Side-chain substitutions in a minibinder against UPF0102 protein E4695_05495

The target is the UPF0102 protein E4695_05495 from Alcaligenaceae.

Target sequence: MSQPFTPAALARLAQRRALQRRTRGGNTQPKHLRQSPTQRIGQRYEDRAAQYLQEQGLCILTRNATSPFGEIDLIATDQHTLVFVEVRYRHHAYFDGAAASVNRSKQQRIRLSASFLLSHLCQQHFGGKLPPCRFDVVAFTDAELLWIPDAFT

Starting minibinder sequence: DDYFEDPSKEDLRRGLRNARASRREAEARPGDDSEDGREARRFVRRAIRRLRTALYDRDALEELRRQ

Structure prediction before any mutation:
């Protein structure tokens, strides 16, 4: 009658992975008005990072931009350059040397998100013209801020 | 820690269409031989390569699972 092995079995495996994943689009914050404690802490550091970058002359275009690959914390311009910003916070004094760096998996998700959003951002903010682009990191450690322009490619 | 969903093949194809649209728009304009123009084109070329590689890797993983 029906086959023991079906596309439904493959969908079930994908569904188990989905239980460990965010919804399509990389996060659920815009669809759900509730924030976790971690999201509230991150929001405060994003606000401080945005304020700092504005003081440095950047213009904030978008916050918490979503894509199927994840979320980009801040998108800004630095004169003619489109800047994708990852904001990191480490509130403990654990000495592992990871405070300012973004791991390879996260970097890849940020790259893919930026690539996905680029056409839309060009149309909205650059008249369809392709700007130079870069990735910056703003890291917070022990209440200190470190801005790393061009942190990865 | 929130879990991040792996992108679907459909998402990767959409991303690739978007990146190619950016390249086409850049190619429709007069060339920009400044360093800024060259960097902008490099960014888009890398974006397209990353998305194609991700699609290739997804296809390879699906093929392995069928075996």
């Amino acid at each position: 009658m029906s086959q023991p092995f079906t596309p439904a079995a493959l969908a079930r495996l994908a569904q188990r992975r989905a239980l460990q994943r965010r919804t399509r689009g990389g996060n659920t914050q815009p669809k759900h008005l509730r924030q976790s404690p971690t999201q509230r802490i991150g929001q405060r550091y994003e606000d401080r990072a945005a304020q700092y970058l504005q003081e440095q002359g950047l213009c904030i275009l978008t916050r918490n931009a979503t894509s199927p690959f994840g979320e980009i914390d801040l998108i800004a311009t630095d004169q003619h350059t489109l800047v994708f910003v990852e904001v990191r916070y480490r509130h403990h004094a654990y000495f592992d040397g990871a405070a300012a760096s973004v791991n390879r998996s996260k970097q890849q998700r940020i790259r893919l998100s930026a690539s996905f959003l680029l056409s839309h951002l060009c149309q909205q903010h650059f008249g369809g013209k392709l700007p130079p682009c870069r990735f910056d990191v703003v890291a917070f450690t022990d209440a200190e801020l470190l801005w790393i322009p061009d942190a990865f490619t | 820690d929130d879990y991040f969903e792996d992108p679907s093949k459909e998402d990767l194809r959409r991303g690739l269409r978007n990146a190619r649209a950016s390249r086409r728009e850049a190619e429709a304009r007069p060339g920009d031989d400044s360093e800024d123009g060259r960097e902008a084109r490099r960014f888009v070329r890398r974006a397209i390569r990353r998305l194609r590689t991700a699609l290739y890797d997804r296809d390879a993983l699906e093929e392995l699972r069928r075996q």

All structures and changes in binding described here are computed predictions, not measurements.

1. With Ser22His in place, the binder is predicted to underperform the starting design, which remains the working design. Ser22, in the binder's first helix, hydrogen-bonds to the backbone of the target's Ser119, whereas histidine rests against Leu118, Ser119 and Leu130 without that bond. The binder also moves, losing the hydrogen bond from its Asn18 to the target's Phe116 backbone and the contact of its Phe4 with the target's Phe69. The ring is probably too bulky for a site where a small hydroxyl reaches the main chain.

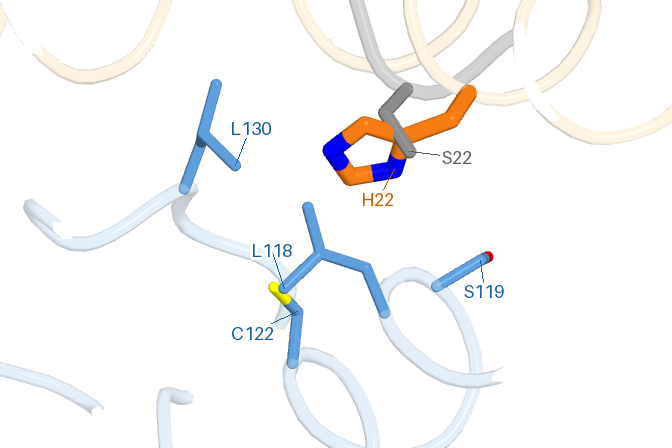
Ser22His near the target's Leu118, Ser119 and Leu130, with the old side chain in gray, the new one in orange and target residues in blue. The close-ups each come from a single predicted structure, whose polar contacts are dashed; the text follows the consensus of the predictions, so the two can differ.

2. Should the binder carry Leu51His, its affinity is expected to fall. Both side chains reach from the second helix to the target's Leu112, but with histidine the binder repositions and its Phe4 leaves the target's Gly70. A polar ring is plausibly a poorer partner for Leu112 than another leucine.

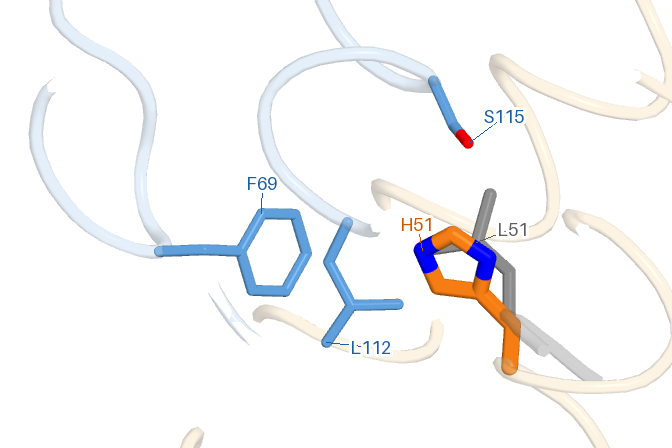
Leu51His with the target's Phe69, Leu112 and Ser115.

3. For Asp6Arg, the predicted result is essentially unchanged binding, and the substitution is not kept. Neither residue in this part of the binder's N-terminal loop holds a steady contact with the target. As the binder settles differently, its Pro7 and Val44 gain contacts with the target's Pro68 and Leu118, respectively, while the Phe4 contact with Phe69 and the Asn18 bond to Phe116 lapse. These changes may offset one another.

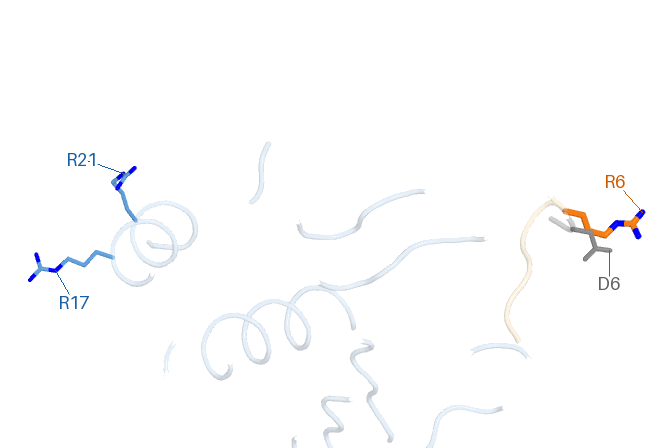
Asp6Arg with the target's Arg17 and Arg21.

4. Ser22His+Ala26Leu registers as a large predicted loss of affinity. In the working design, Ser22 bonds to the target's Ser119 backbone and Ala26, a turn further along the first helix, lies against the target's Leu130. The variant cannot be placed reliably, so its contacts are unknown. Since histidine alone costs less, enlarging both residues may compound the crowding, although leucine is never tested separately.

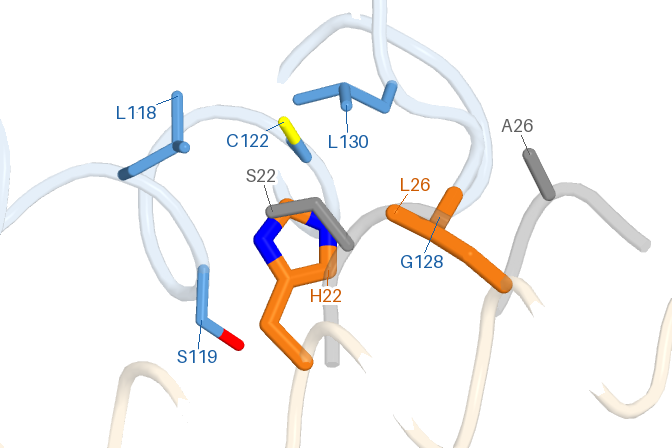
Ser22His+Ala26Leu with the target's Leu118, Ser119, Gly128 and Leu130.

5. The Tyr3Asp variant's engagement with the target likely remains steady in the prediction. Neither tyrosine nor aspartate at this loop position has a lasting target contact, which fits the indifference to exchanging an aromatic ring for a charge. Tyr3 is retained.

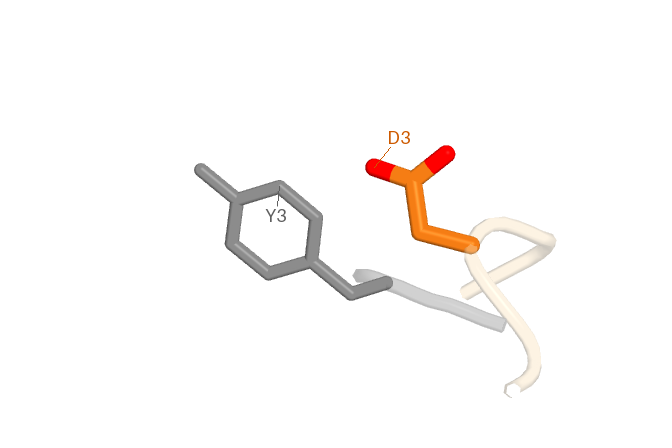
Tyr3Asp, with the old binder laid onto the new pose and no target residue close enough to draw.

6. Carrying Glu5Arg, the binder falls short of the working design in predicted binding. Its placement changes, yet this loop residue makes no steady target contact before or after the charge reversal. The contacts therefore leave the loss unexplained.

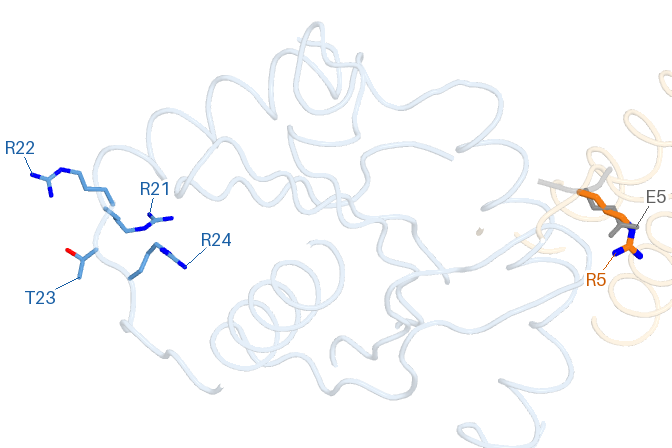
Glu5Arg with the target's Arg21, Arg22, Thr23 and Arg24.

7. If Phe4Tyr+Arg29Gln is introduced, predicted affinity holds about level, and neither substitution is adopted. The binder's Phe4 lies against the target's Phe69, Gly70 and Arg109; in the repositioned variant, tyrosine keeps only Arg109. In the loop between the binder's helices, glutamine preserves the contact of Arg29 with the target's Lys129 and moves its backbone hydrogen bond from Gly127 to Gly128. Either polar side chain can apparently serve this target loop, though opposing effects of the two substitutions cannot be excluded.

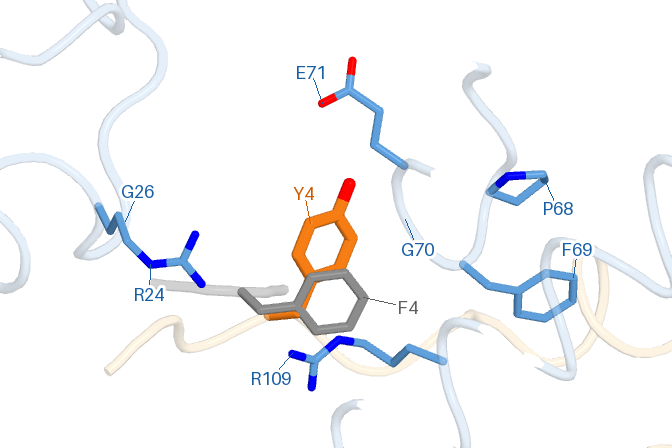
The Phe4Tyr substitution with the target's Pro68, Phe69, Gly70 and Arg109.

8. The prediction for Leu12Met+Leu51Val is much poorer binding. The binder's Leu12, in the first helix, ordinarily meets the target's Phe69, and its Leu51 meets the target's Leu112. No dependable arrangement emerges for the variant. Valine is shorter than leucine and less favorable in a helix, while methionine is more flexible, so either could loosen these nonpolar contacts.

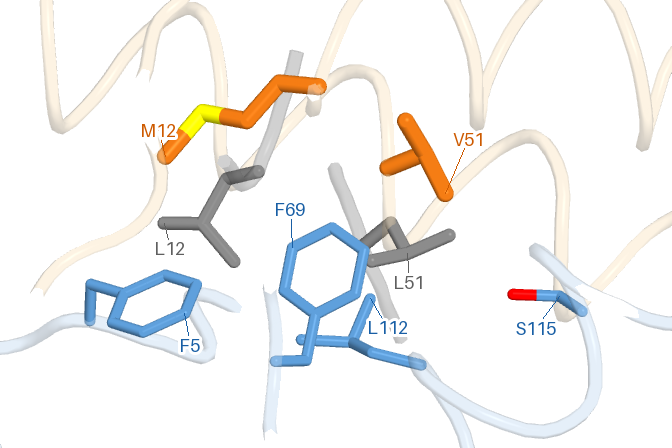
Leu12Met+Leu51Val with the target's Phe69, Leu112 and Ser115.

9. Asp2Tyr+Asp36Lys signals a loss of predicted affinity. Near the binder's N-terminus, Asp2 has no steady partner and tyrosine only grazes the target's Arg24. In the second helix, lysine keeps the contact of Asp36 with the target's Pro132, but the binder shifts and its Ala40 parts from the target's Pro131. Removing two acidic residues may be unfavorable against a target with many basic ones, but the effects are not separated.

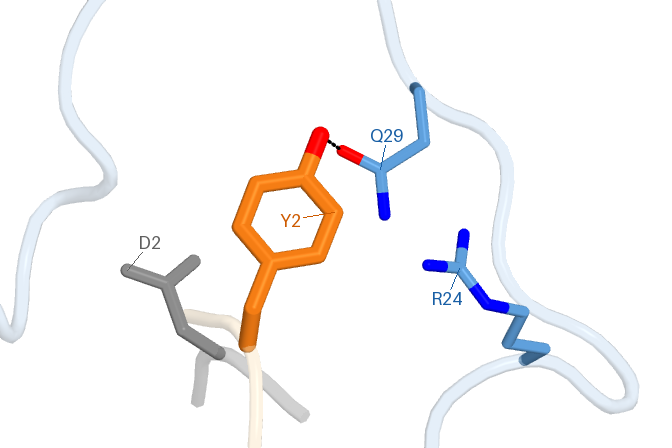
The Asp2Tyr substitution with the target's Arg24 and Gln29, the old binder laid onto the new pose.

10. The modelled engagement of the Phe4Ala+Ala54Leu variant intensifies greatly, and it becomes the working design. The binder adopts a new position, in which Ala4 lacks the contacts that phenylalanine made with the target's Phe69, Gly70 and Arg109. In the second helix, where Ala54 had no steady partner, leucine reaches the target's Leu112 alongside the binder's Leu51. Fuller burial of Leu112 is a reasonable explanation, but removing the phenylalanine may also free the binder to seat better, and neither substitution is tested alone.

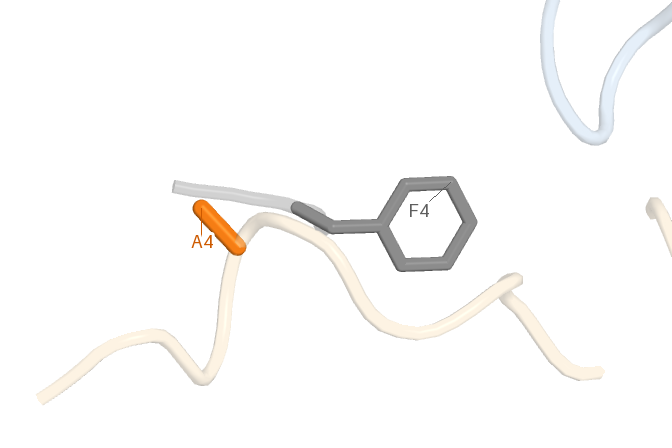
The Phe4Ala substitution, with the old binder laid onto the new pose and no target residue near enough to show.

11. With Arg50Leu added, the binder is predicted to underperform the new working design by a wide margin. Arg50, in the second helix, lies along the target's Arg111 and hydrogen-bonds to the backbone of its Thr153. Leucine gives up both interactions and touches the target's Gln108 and Leu112 as the binder moves. The length and hydrogen bonding of arginine seem to outweigh any repulsion from the nearby positive charge.

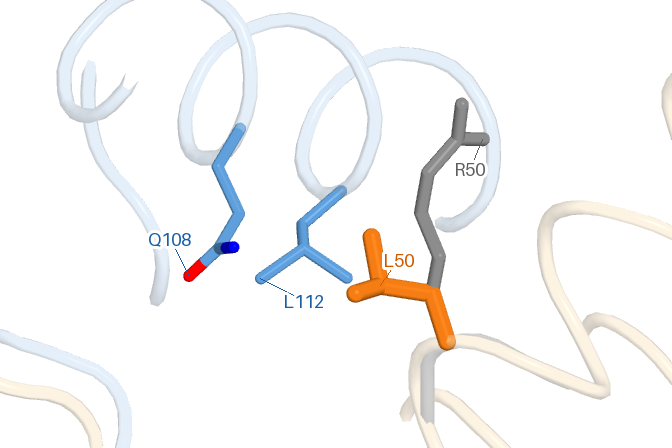
Arg50Leu with the target's Gln108 and Leu112, the old binder laid onto the new pose.

12. Should the binder carry Asn18Tyr+Arg50Ile, its computed affinity falls sharply. Asn18, in the first helix, both touches the target's Phe116 and bonds to its backbone, while Arg50 bonds to the target's Thr153. The variant has no trustworthy modelled position. Isoleucine, like leucine, cannot form a side-chain hydrogen bond, which could account for the loss and leaves the effect of tyrosine undetermined.

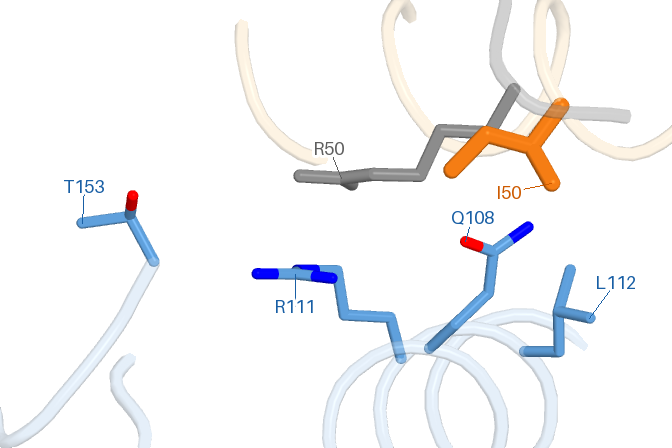
The Arg50Ile substitution with the target's Gln108, Arg111, Leu112 and Thr153.

13. For Asp36Leu+Leu54Ile, the computed outcome is much weaker binding. Both second-helix positions keep their target partners, Pro132 and Leu112 respectively, but the binder is displaced and the salt bridge between its Asp32 and the target's Lys129 disappears. Both variants that replace Asp36 lose an interaction with this target loop, suggesting that the aspartate helps position the binder there. The β-branched isoleucine may also fit less well than leucine, so the cause remains ambiguous.

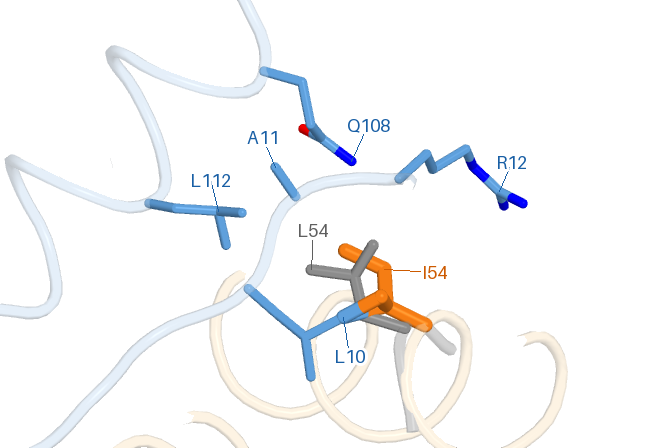
The Leu54Ile substitution with the target's Gln108 and Leu112, the old binder laid onto the new pose.

14. Leu51Arg is marked by a large predicted drop in affinity. It puts a charged side chain where the binder's leucine meets the target's Leu112, and no reliable complex is obtained. Together with the histidine and valine variants, this suggests that the site needs both the nonpolar character and the shape of leucine.

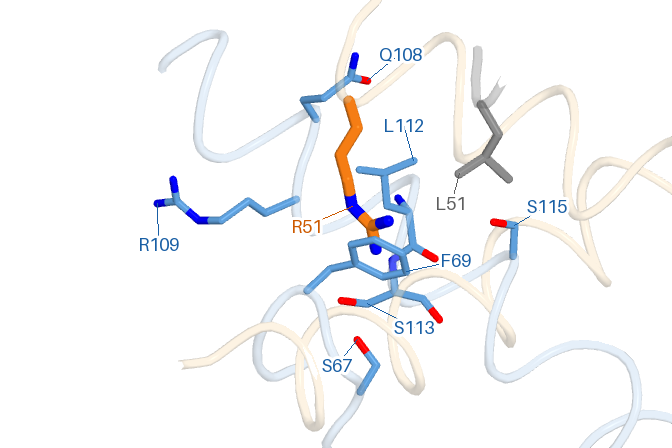
Leu51Arg with the target's Phe69, Arg109, Leu112 and Ser115, the variant laid onto the earlier design's pose.

15. The Glu25Gln variant's engagement likely strengthens in the prediction, and the substitution joins Phe4Ala+Ala54Leu in the working design. By this stage Glu25, in the first helix, hydrogen-bonds to the target's Ser119, and glutamine preserves the bond. Elsewhere, the binder's Ala4 gains contact with the target's Arg109, and its Arg50 meets the target's Leu112 while releasing Thr153. A neutral amide may be less costly to shield from water than a carboxylate, though the distant adjustments could also contribute.

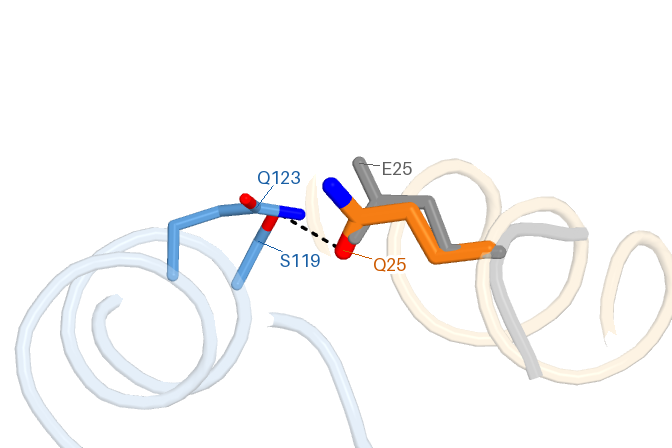
Glu25Gln with the target's Ser119 and Gln123.

16. With Ser22His+Leu51Arg in place, predicted binding is far below that of the working design. The pair replaces the serine that bonds to the target's Ser119 backbone and a leucine that covers the target's Leu112, and the binder's position becomes uncertain. Each substitution was unfavorable alone, and nothing suggests that one compensates for the other.

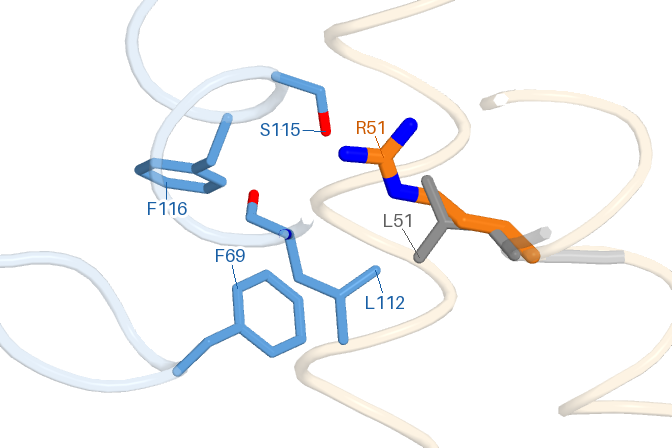
The Leu51Arg substitution with the target's Phe69, Leu112, Ser115 and Phe116, the variant laid onto the earlier design's pose.

17. Should the binder carry Glu5Pro, its affinity is expected to hold steady, and the substitution is not retained. Glu5 now only brushes the target's Arg109, and proline makes no lasting contact, so this loop position has little to lose. The binder's Arg50 regains its bond to the target's Thr153 and leaves Leu112, suggesting that its two arrangements are of similar value.

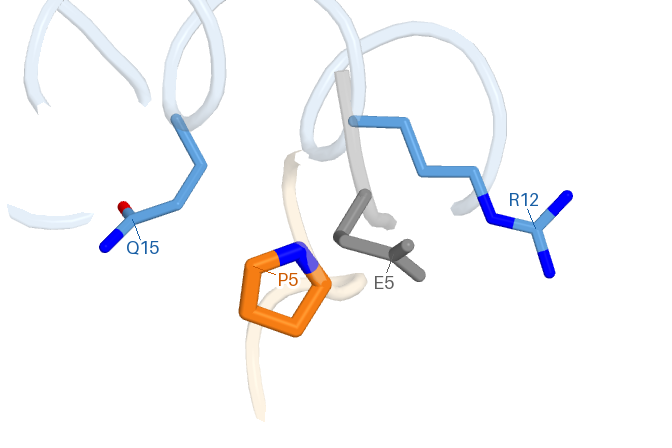
Glu5Pro with the target's Arg12 and Gln15, the old binder laid onto the new pose.

The best design overall is that of round 15, carrying Phe4Ala+Glu25Gln+Ala54Leu. It is predicted to bind far better than the starting design, and its interface is modelled with confidence.

Final sequence: DDYAEDPSKEDLRRGLRNARASRRQAEARPGDDSEDGREARRFVRRAIRRLRTLLYDRDALEELRRQ

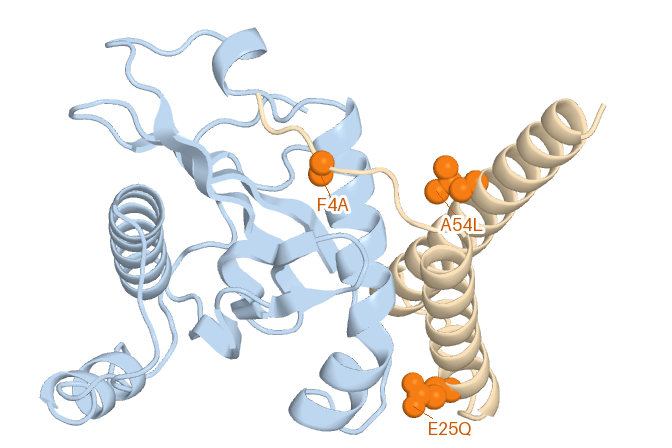
The whole final complex, with the target in pale blue, the binder in pale orange and the side chains that differ from the start as orange spheres.

Against this target, the predictions favor nonpolar coverage of Leu112 by leucines at binder positions 51 and 54. Beside them they favor a long hydrogen-bonding residue, Arg50, which in the final design bonds to the target's Gln108 and lies along Arg111 and Leu112. The binder's Phe43 meets the target's Ser115, Leu118, Cys133 and Phe135, and its Ala26, Ala40 and Val44 gather around the target's Leu130. These nonpolar contacts are part of the modelled interface, but none is tested in isolation.

Along the first helix, the favored residues are neutral and polar: a small serine at 22 for the target's Ser119 backbone, glutamine at 25 for the same target residue and, less certainly, asparagine at 18 for the Phe116 backbone. The binder's Asp32 pairs with the target's Lys129, and Asp36 appears worth keeping beside the target's Pro132. The N-terminal loop is more permissive and needs no aromatic residue at 4, at least with Leu54 present. The predictions argue most clearly against histidine at 22, polar or charged residues at 51 and aliphatic replacements for Arg50, and they also disfavor arginine at 5.